Q: How does a binder grip a site where a methionine and a proline lie among charged and polar side chains? That is the problem posed by competence protein ComEA, paired here with a helical minibinder of 88 residues.

Target: MKKTITAIATSLIFTFSIPAFAEPSTSHNKVNVNQATAEQLNESLSGVGPKIAMEIVNHRETHGPYKTMECLDEVKYVGSSLLEKNKDKISFK

Starting binder: SPESEEELREIIRNGGPREFKRAVRRAFLAYIDYVTGEGEEERSEEDLEAARFFKEHLDELIEEAEQRGYEETLRLMRWMQRNLERLQ

A: It must cover nonpolar surface while accommodating the charges nearby. Initially, binder Arg25, Phe28 and Leu29 on helix 2, with Leu76 and Trp79 on helix 4, surround target Met54, while salt bridges reach target Lys51 and Glu39. All structures and binding outcomes here are computer predictions, not measurements.

Q: Each step mutates the best design so far, the reference. What does K21Y do?

A: Predicted affinity decreases sharply. Binder Lys21, on helix 2, has no stable partner, and tyrosine only grazes target Val57. These contacts do not explain so large a loss.

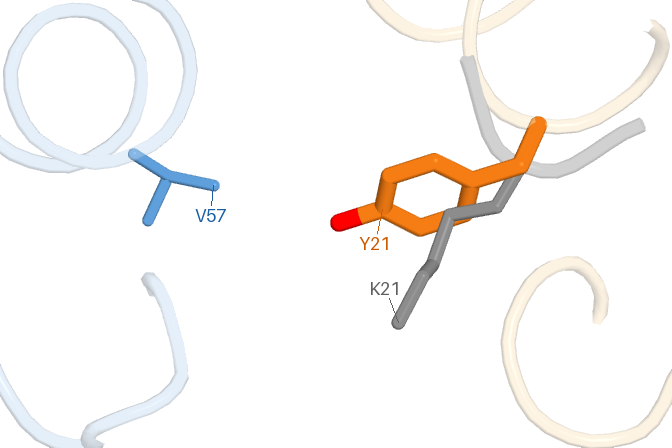
K21Y near target Val57, with the old side chain gray, the new one orange and the target blue. Dashes in these pictures mark polar contacts in a single prediction; a bond that most other predictions lack is treated as absent in the text.

Q: And F28L, on the same helix?

A: It is predicted to be deleterious. Leucine still rests against target Met54 but may fill the space less well. Binder Arg75 also loses its salt bridge to target Glu39.

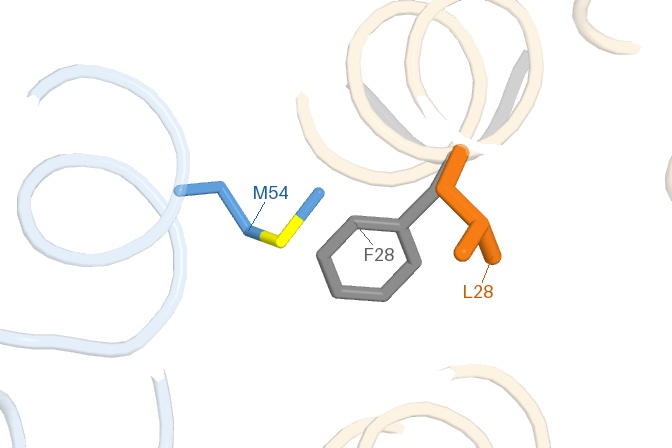
F28L beside target Met54, with the old binder overlaid on the new pose.

Q: What about W79F?

A: This mutation is predicted to be strongly deleterious. Binder Trp79 spans target Ala38, Glu39, Asn42, Pro50 and Met54, and hydrogen-bonds to that asparagine. The variant cannot be placed reliably, plausibly because phenylalanine is smaller and lacks the indole NH.

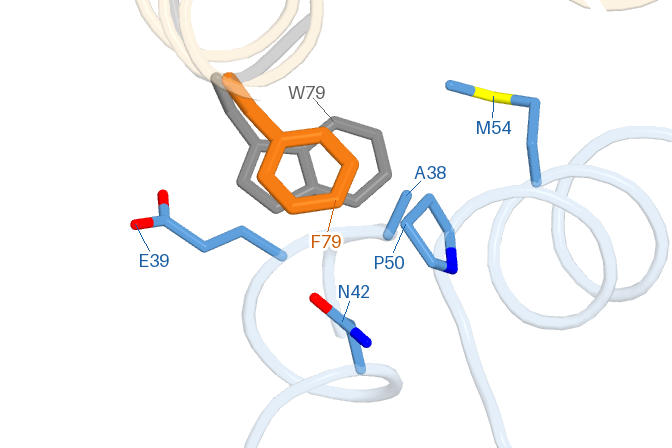
W79F overlaid on the earlier pose, with target Ala38, Glu39, Asn42, Pro50 and Met54.

Q: How does M77L fare?

A: Predicted affinity increases, and this becomes the reference. Neither residue at this helix 4 position steadily touches the target, and binder Asp33 now approaches the like-charged target Glu55. The contacts do not explain the gain; leucine might help the binder's own packing.

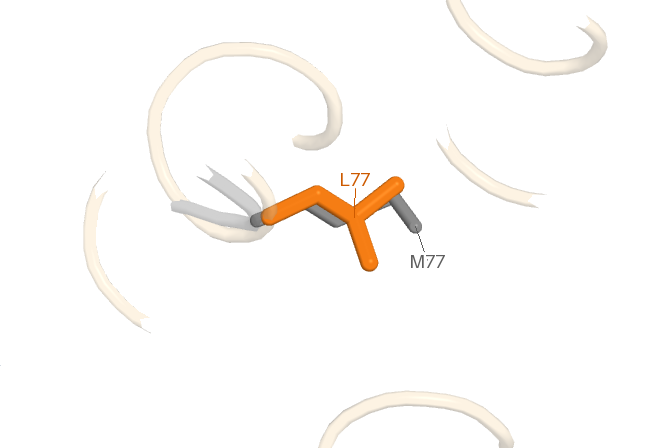
M77L, with the old binder overlaid on the new pose and no target residue close enough to show.

Q: What happens with I32E?

A: Predicted affinity decreases. On helix 2, glutamate lies against target Lys51 as isoleucine does, but forms no salt bridge. It may pay the cost of shedding water without a compensating ion pair.

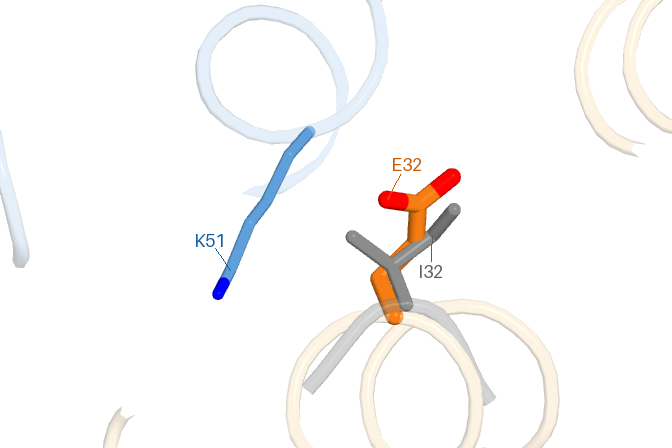
I32E beside target Lys51.

Q: And N83M, on helix 4?

A: It is predicted to be neutral, so the reference stands. Methionine keeps asparagine's contact with target Pro50, while the pose shifts and binder Asp33 leaves target Glu55, for no net advantage.

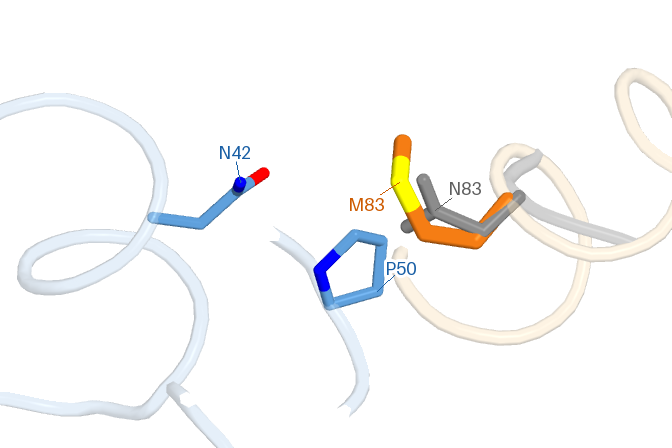
N83M near target Asn42 and Pro50, with the old binder overlaid on the new pose.

Q: What about its neighbor, R82H?

A: Predicted affinity is essentially unchanged, and arginine stays. Histidine gives up the salt bridge to target Glu39 and finds no replacement, suggesting that this pair contributes little, as is common for charges exposed to water.

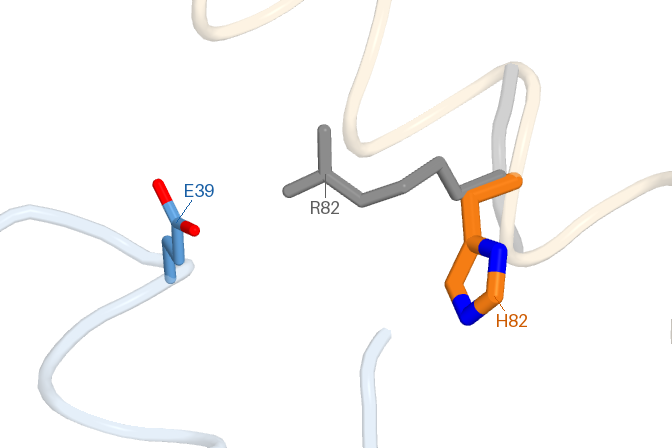
R82H near target Glu39.

Q: What does L29M do on helix 2?

A: Predicted affinity decreases greatly. Leucine touches target Met54, Glu55 and Asn58; methionine exchanges the last for target Lys51. Binder Lys21 and Arg25 gain salt bridges to target Glu61, though Arg25 stops packing against it. The longer, flexible side chain may fit less snugly.

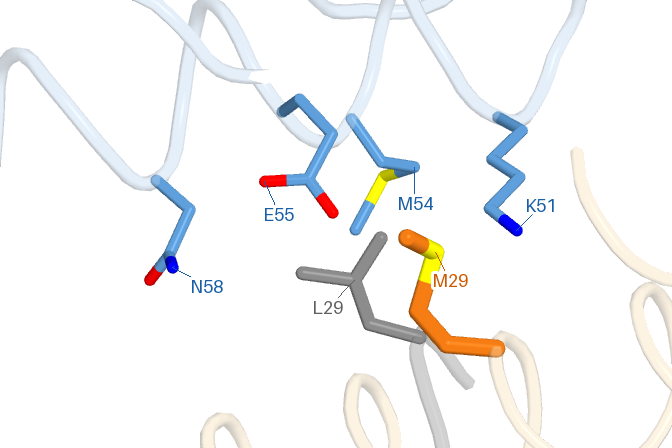
L29M among target Lys51, Met54, Glu55 and Asn58.

Q: And L29R?

A: It is predicted to be strongly deleterious. No dependable pose emerges, so the new contacts are unknown. A long cation may be ill suited to replacing leucine against target Met54, near the positive target Lys51.

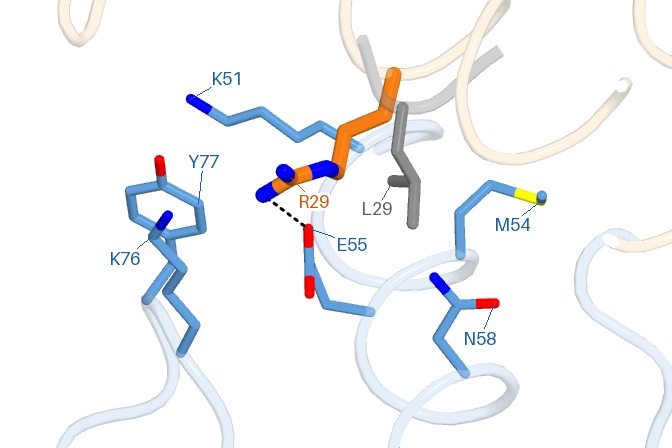
L29R with target Lys51, Met54, Glu55, Asn58, Lys76 and Tyr77.

Q: How about E71Q, on helix 4?

A: This step is predicted to be neutral and is not kept. Neither side chain has a lasting target contact. Binder Asp33 again separates from target Glu55 without benefit.

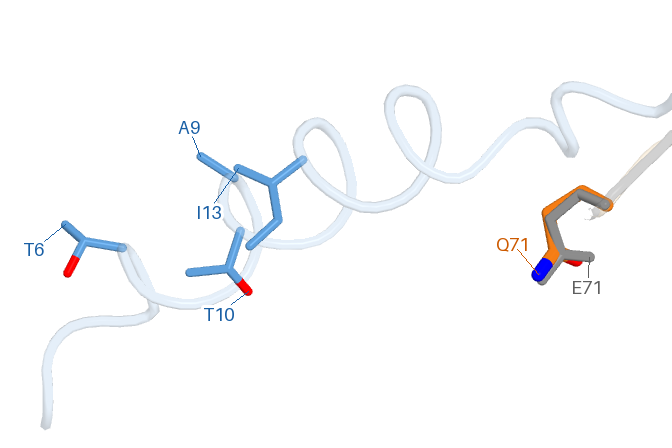
E71Q with target Thr6, Ala9, Thr10 and Ile13.

Q: What does R75P do?

A: Predicted affinity decreases. In the current reference, binder Arg75 has no steady target partner, and proline gains none. Proline lacks a backbone NH, so it probably disturbs helix 4, which also carries Trp79.

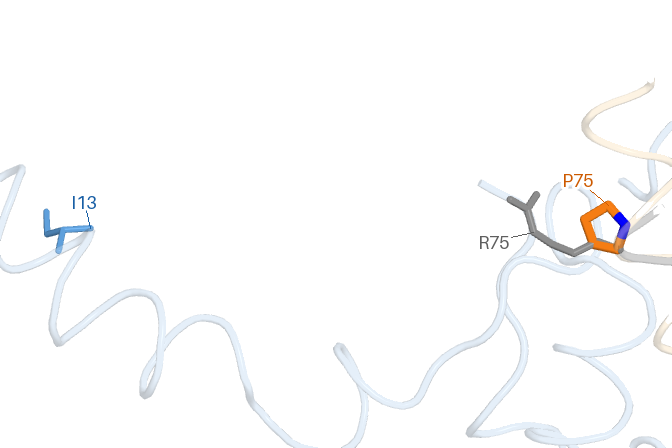
R75P with target Ile13.

Q: And L76F?

A: It is predicted to be highly deleterious. Binder Leu76 sits against target Met54, whereas the variant has no trustworthy placement. The aromatic ring may be too bulky here.

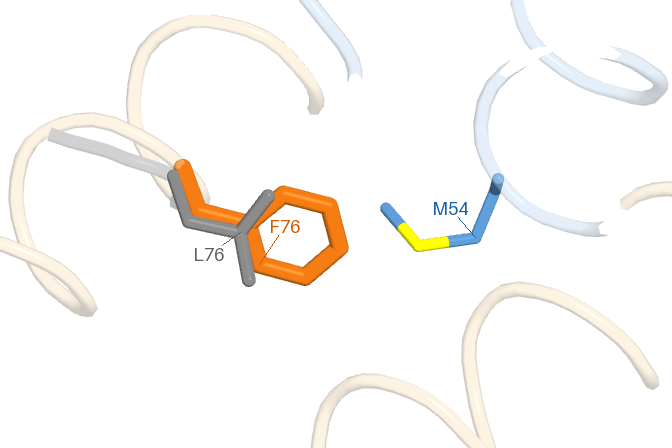
L76F overlaid on the earlier pose, beside target Met54.

Q: What comes of N83G?

A: Predicted affinity decreases steeply. Glycine loses asparagine's contact with target Pro50, and the pose moves. A side chain seems necessary here, and glycine may also loosen the helix.

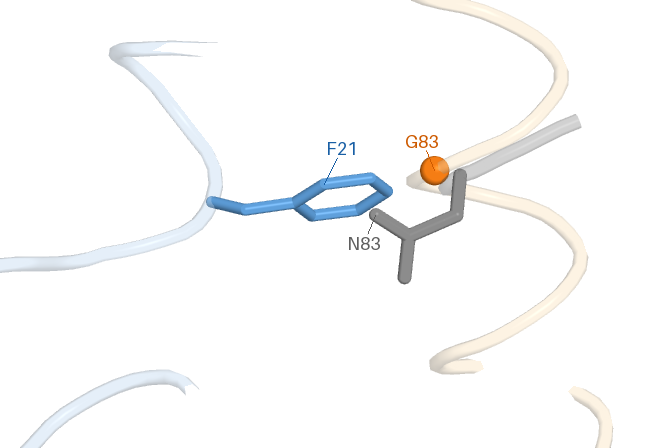
N83G with target Phe21, the old binder overlaid on the new pose.

Q: What about F28K?

A: This is predicted to be strongly deleterious. The ring that meets target Met54 is gone, and the binding geometry becomes uncertain. Together with the milder loss from leucine, this suggests a preference for a large nonpolar side chain.

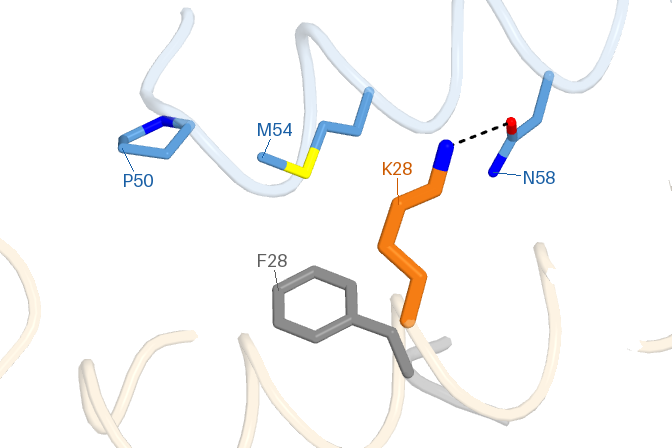
F28K with target Pro50, Met54 and Asn58.

Q: How does L29F fare?

A: Predicted affinity decreases greatly. Phenylalanine touches target Met54, Glu55 and Asn58, just as leucine does. Binder Met80 also reaches target Met54, and binder Lys21 and Arg25 form salt bridges with target Glu61. Contacts alone do not explain the loss, but all three replacements suggest that leucine's shape matters.

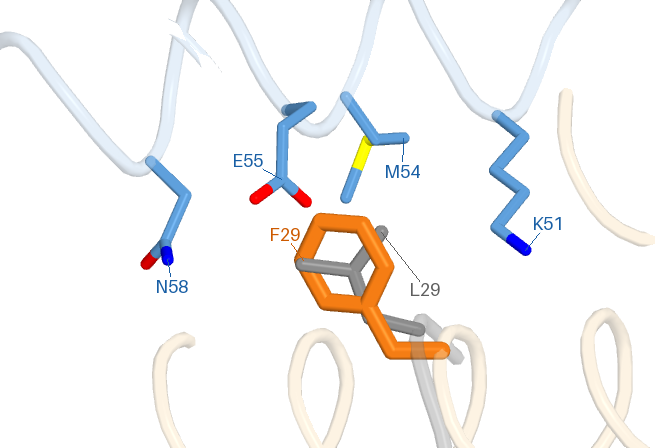
L29F among target Lys51, Met54, Glu55 and Asn58.

Q: And L76E?

A: It is predicted to be beneficial and joins M77L in the reference. Glutamate only brushes target Met54, where leucine packed. Binder Lys21 and Arg25 gain salt bridges to target Glu61, and binder Leu29 reaches target Lys51. Meanwhile, binder Arg25 stops packing against target Asn58 and Glu61, and binder Phe28 leaves target Met54. The rearrangement as a whole may be responsible, since the same bridges also appear with L29M and L29F.

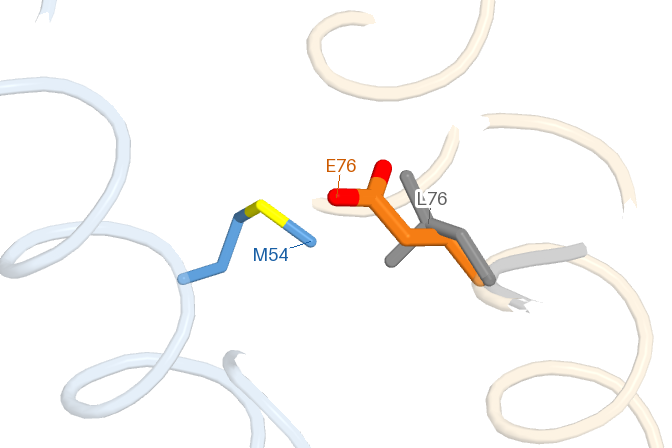
L76E beside target Met54.

Q: What does N83V do?

A: Predicted affinity increases, and valine enters the reference. Like asparagine, it meets target Pro50. A compact nonpolar group may suit that ring better than a polar amide, a long methionine or no side chain at all.

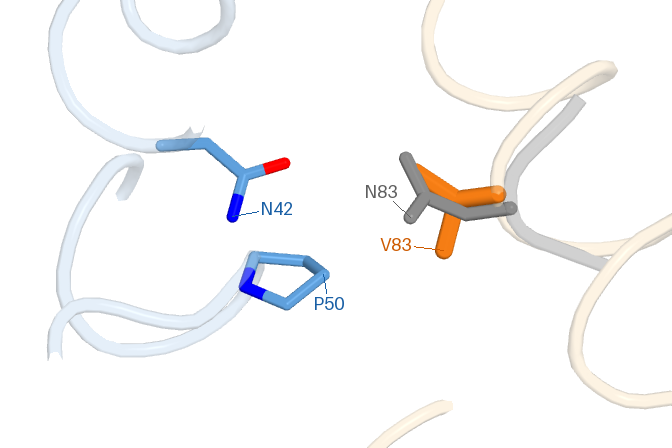
N83V near target Asn42 and Pro50.

Q: And E76F?

A: It is predicted to be strongly deleterious. Phenylalanine presses on target Met54, which glutamate hardly reaches, and helix 2 gains packing contacts. However, the pose shifts and binder Trp79 loses its hydrogen bond to target Asn42. As with L76F, bulk here seems to disturb the fit.

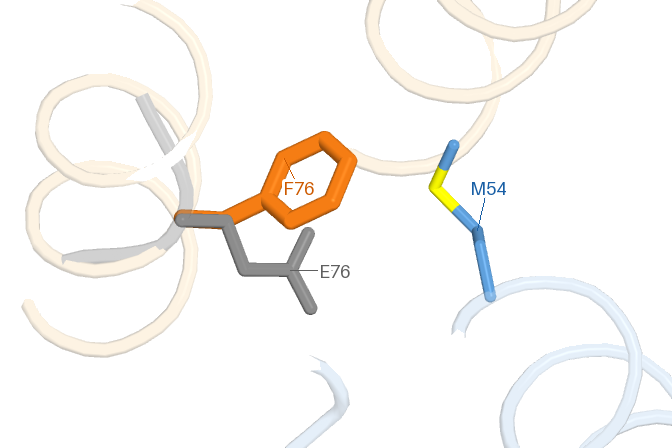
E76F beside target Met54.

Q: Which design is best overall?

A: The one carrying L76E+M77L+N83V, whose predicted affinity is far above the starting binder's and whose interface is modelled with confidence.

Final binder: SPESEEELREIIRNGGPREFKRAVRRAFLAYIDYVTGEGEEERSEEDLEAARFFKEHLDELIEEAEQRGYEETLRELRWMQRVLERLQ

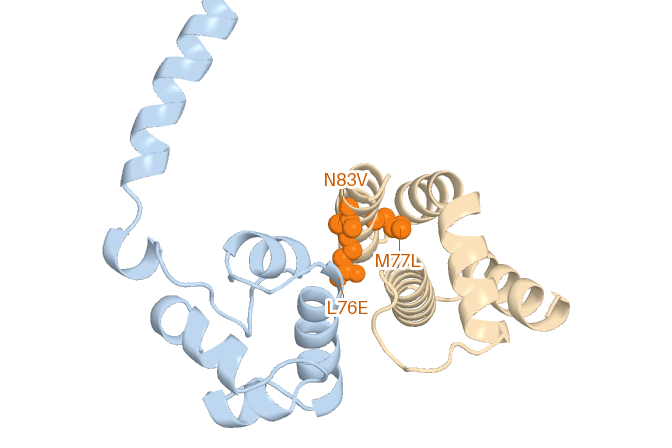
The final complex, with the target pale blue, the binder pale orange and side chains that differ from the start as orange spheres.

Q: So what does this target want from a binder?

A: The predictions favor a closely fitted nonpolar center with polar partners around it. On binder helix 4, that means Trp79, covering target Ala38, Glu39 and Pro50 and hydrogen-bonding to target Asn42, with compact Val83 also on that proline. On helix 2, they favor aromatic Phe28, now against target Pro50, and Leu29 against target Lys51 and Met54.

At the rim, binder Lys21 and Arg25 pair with target Glu61, and that arginine also covers target Met54 and hydrogen-bonds to target Asn58. Binder Asp33, Glu40 and Arg82 pair with target Lys51, Lys76 and Glu39 respectively, though the last pair appears dispensable.

Elsewhere on the binder, the predictions prefer glutamate at 76 and leucine at 77. They disfavor tyrosine at 21, positive charge at 28 or 29, glutamate at 32, proline at 75, phenylalanine at 76 and glycine at 83. They also argue against shrinking Trp79 or reshaping Leu29, even when a substitute for that leucine brings extra contacts.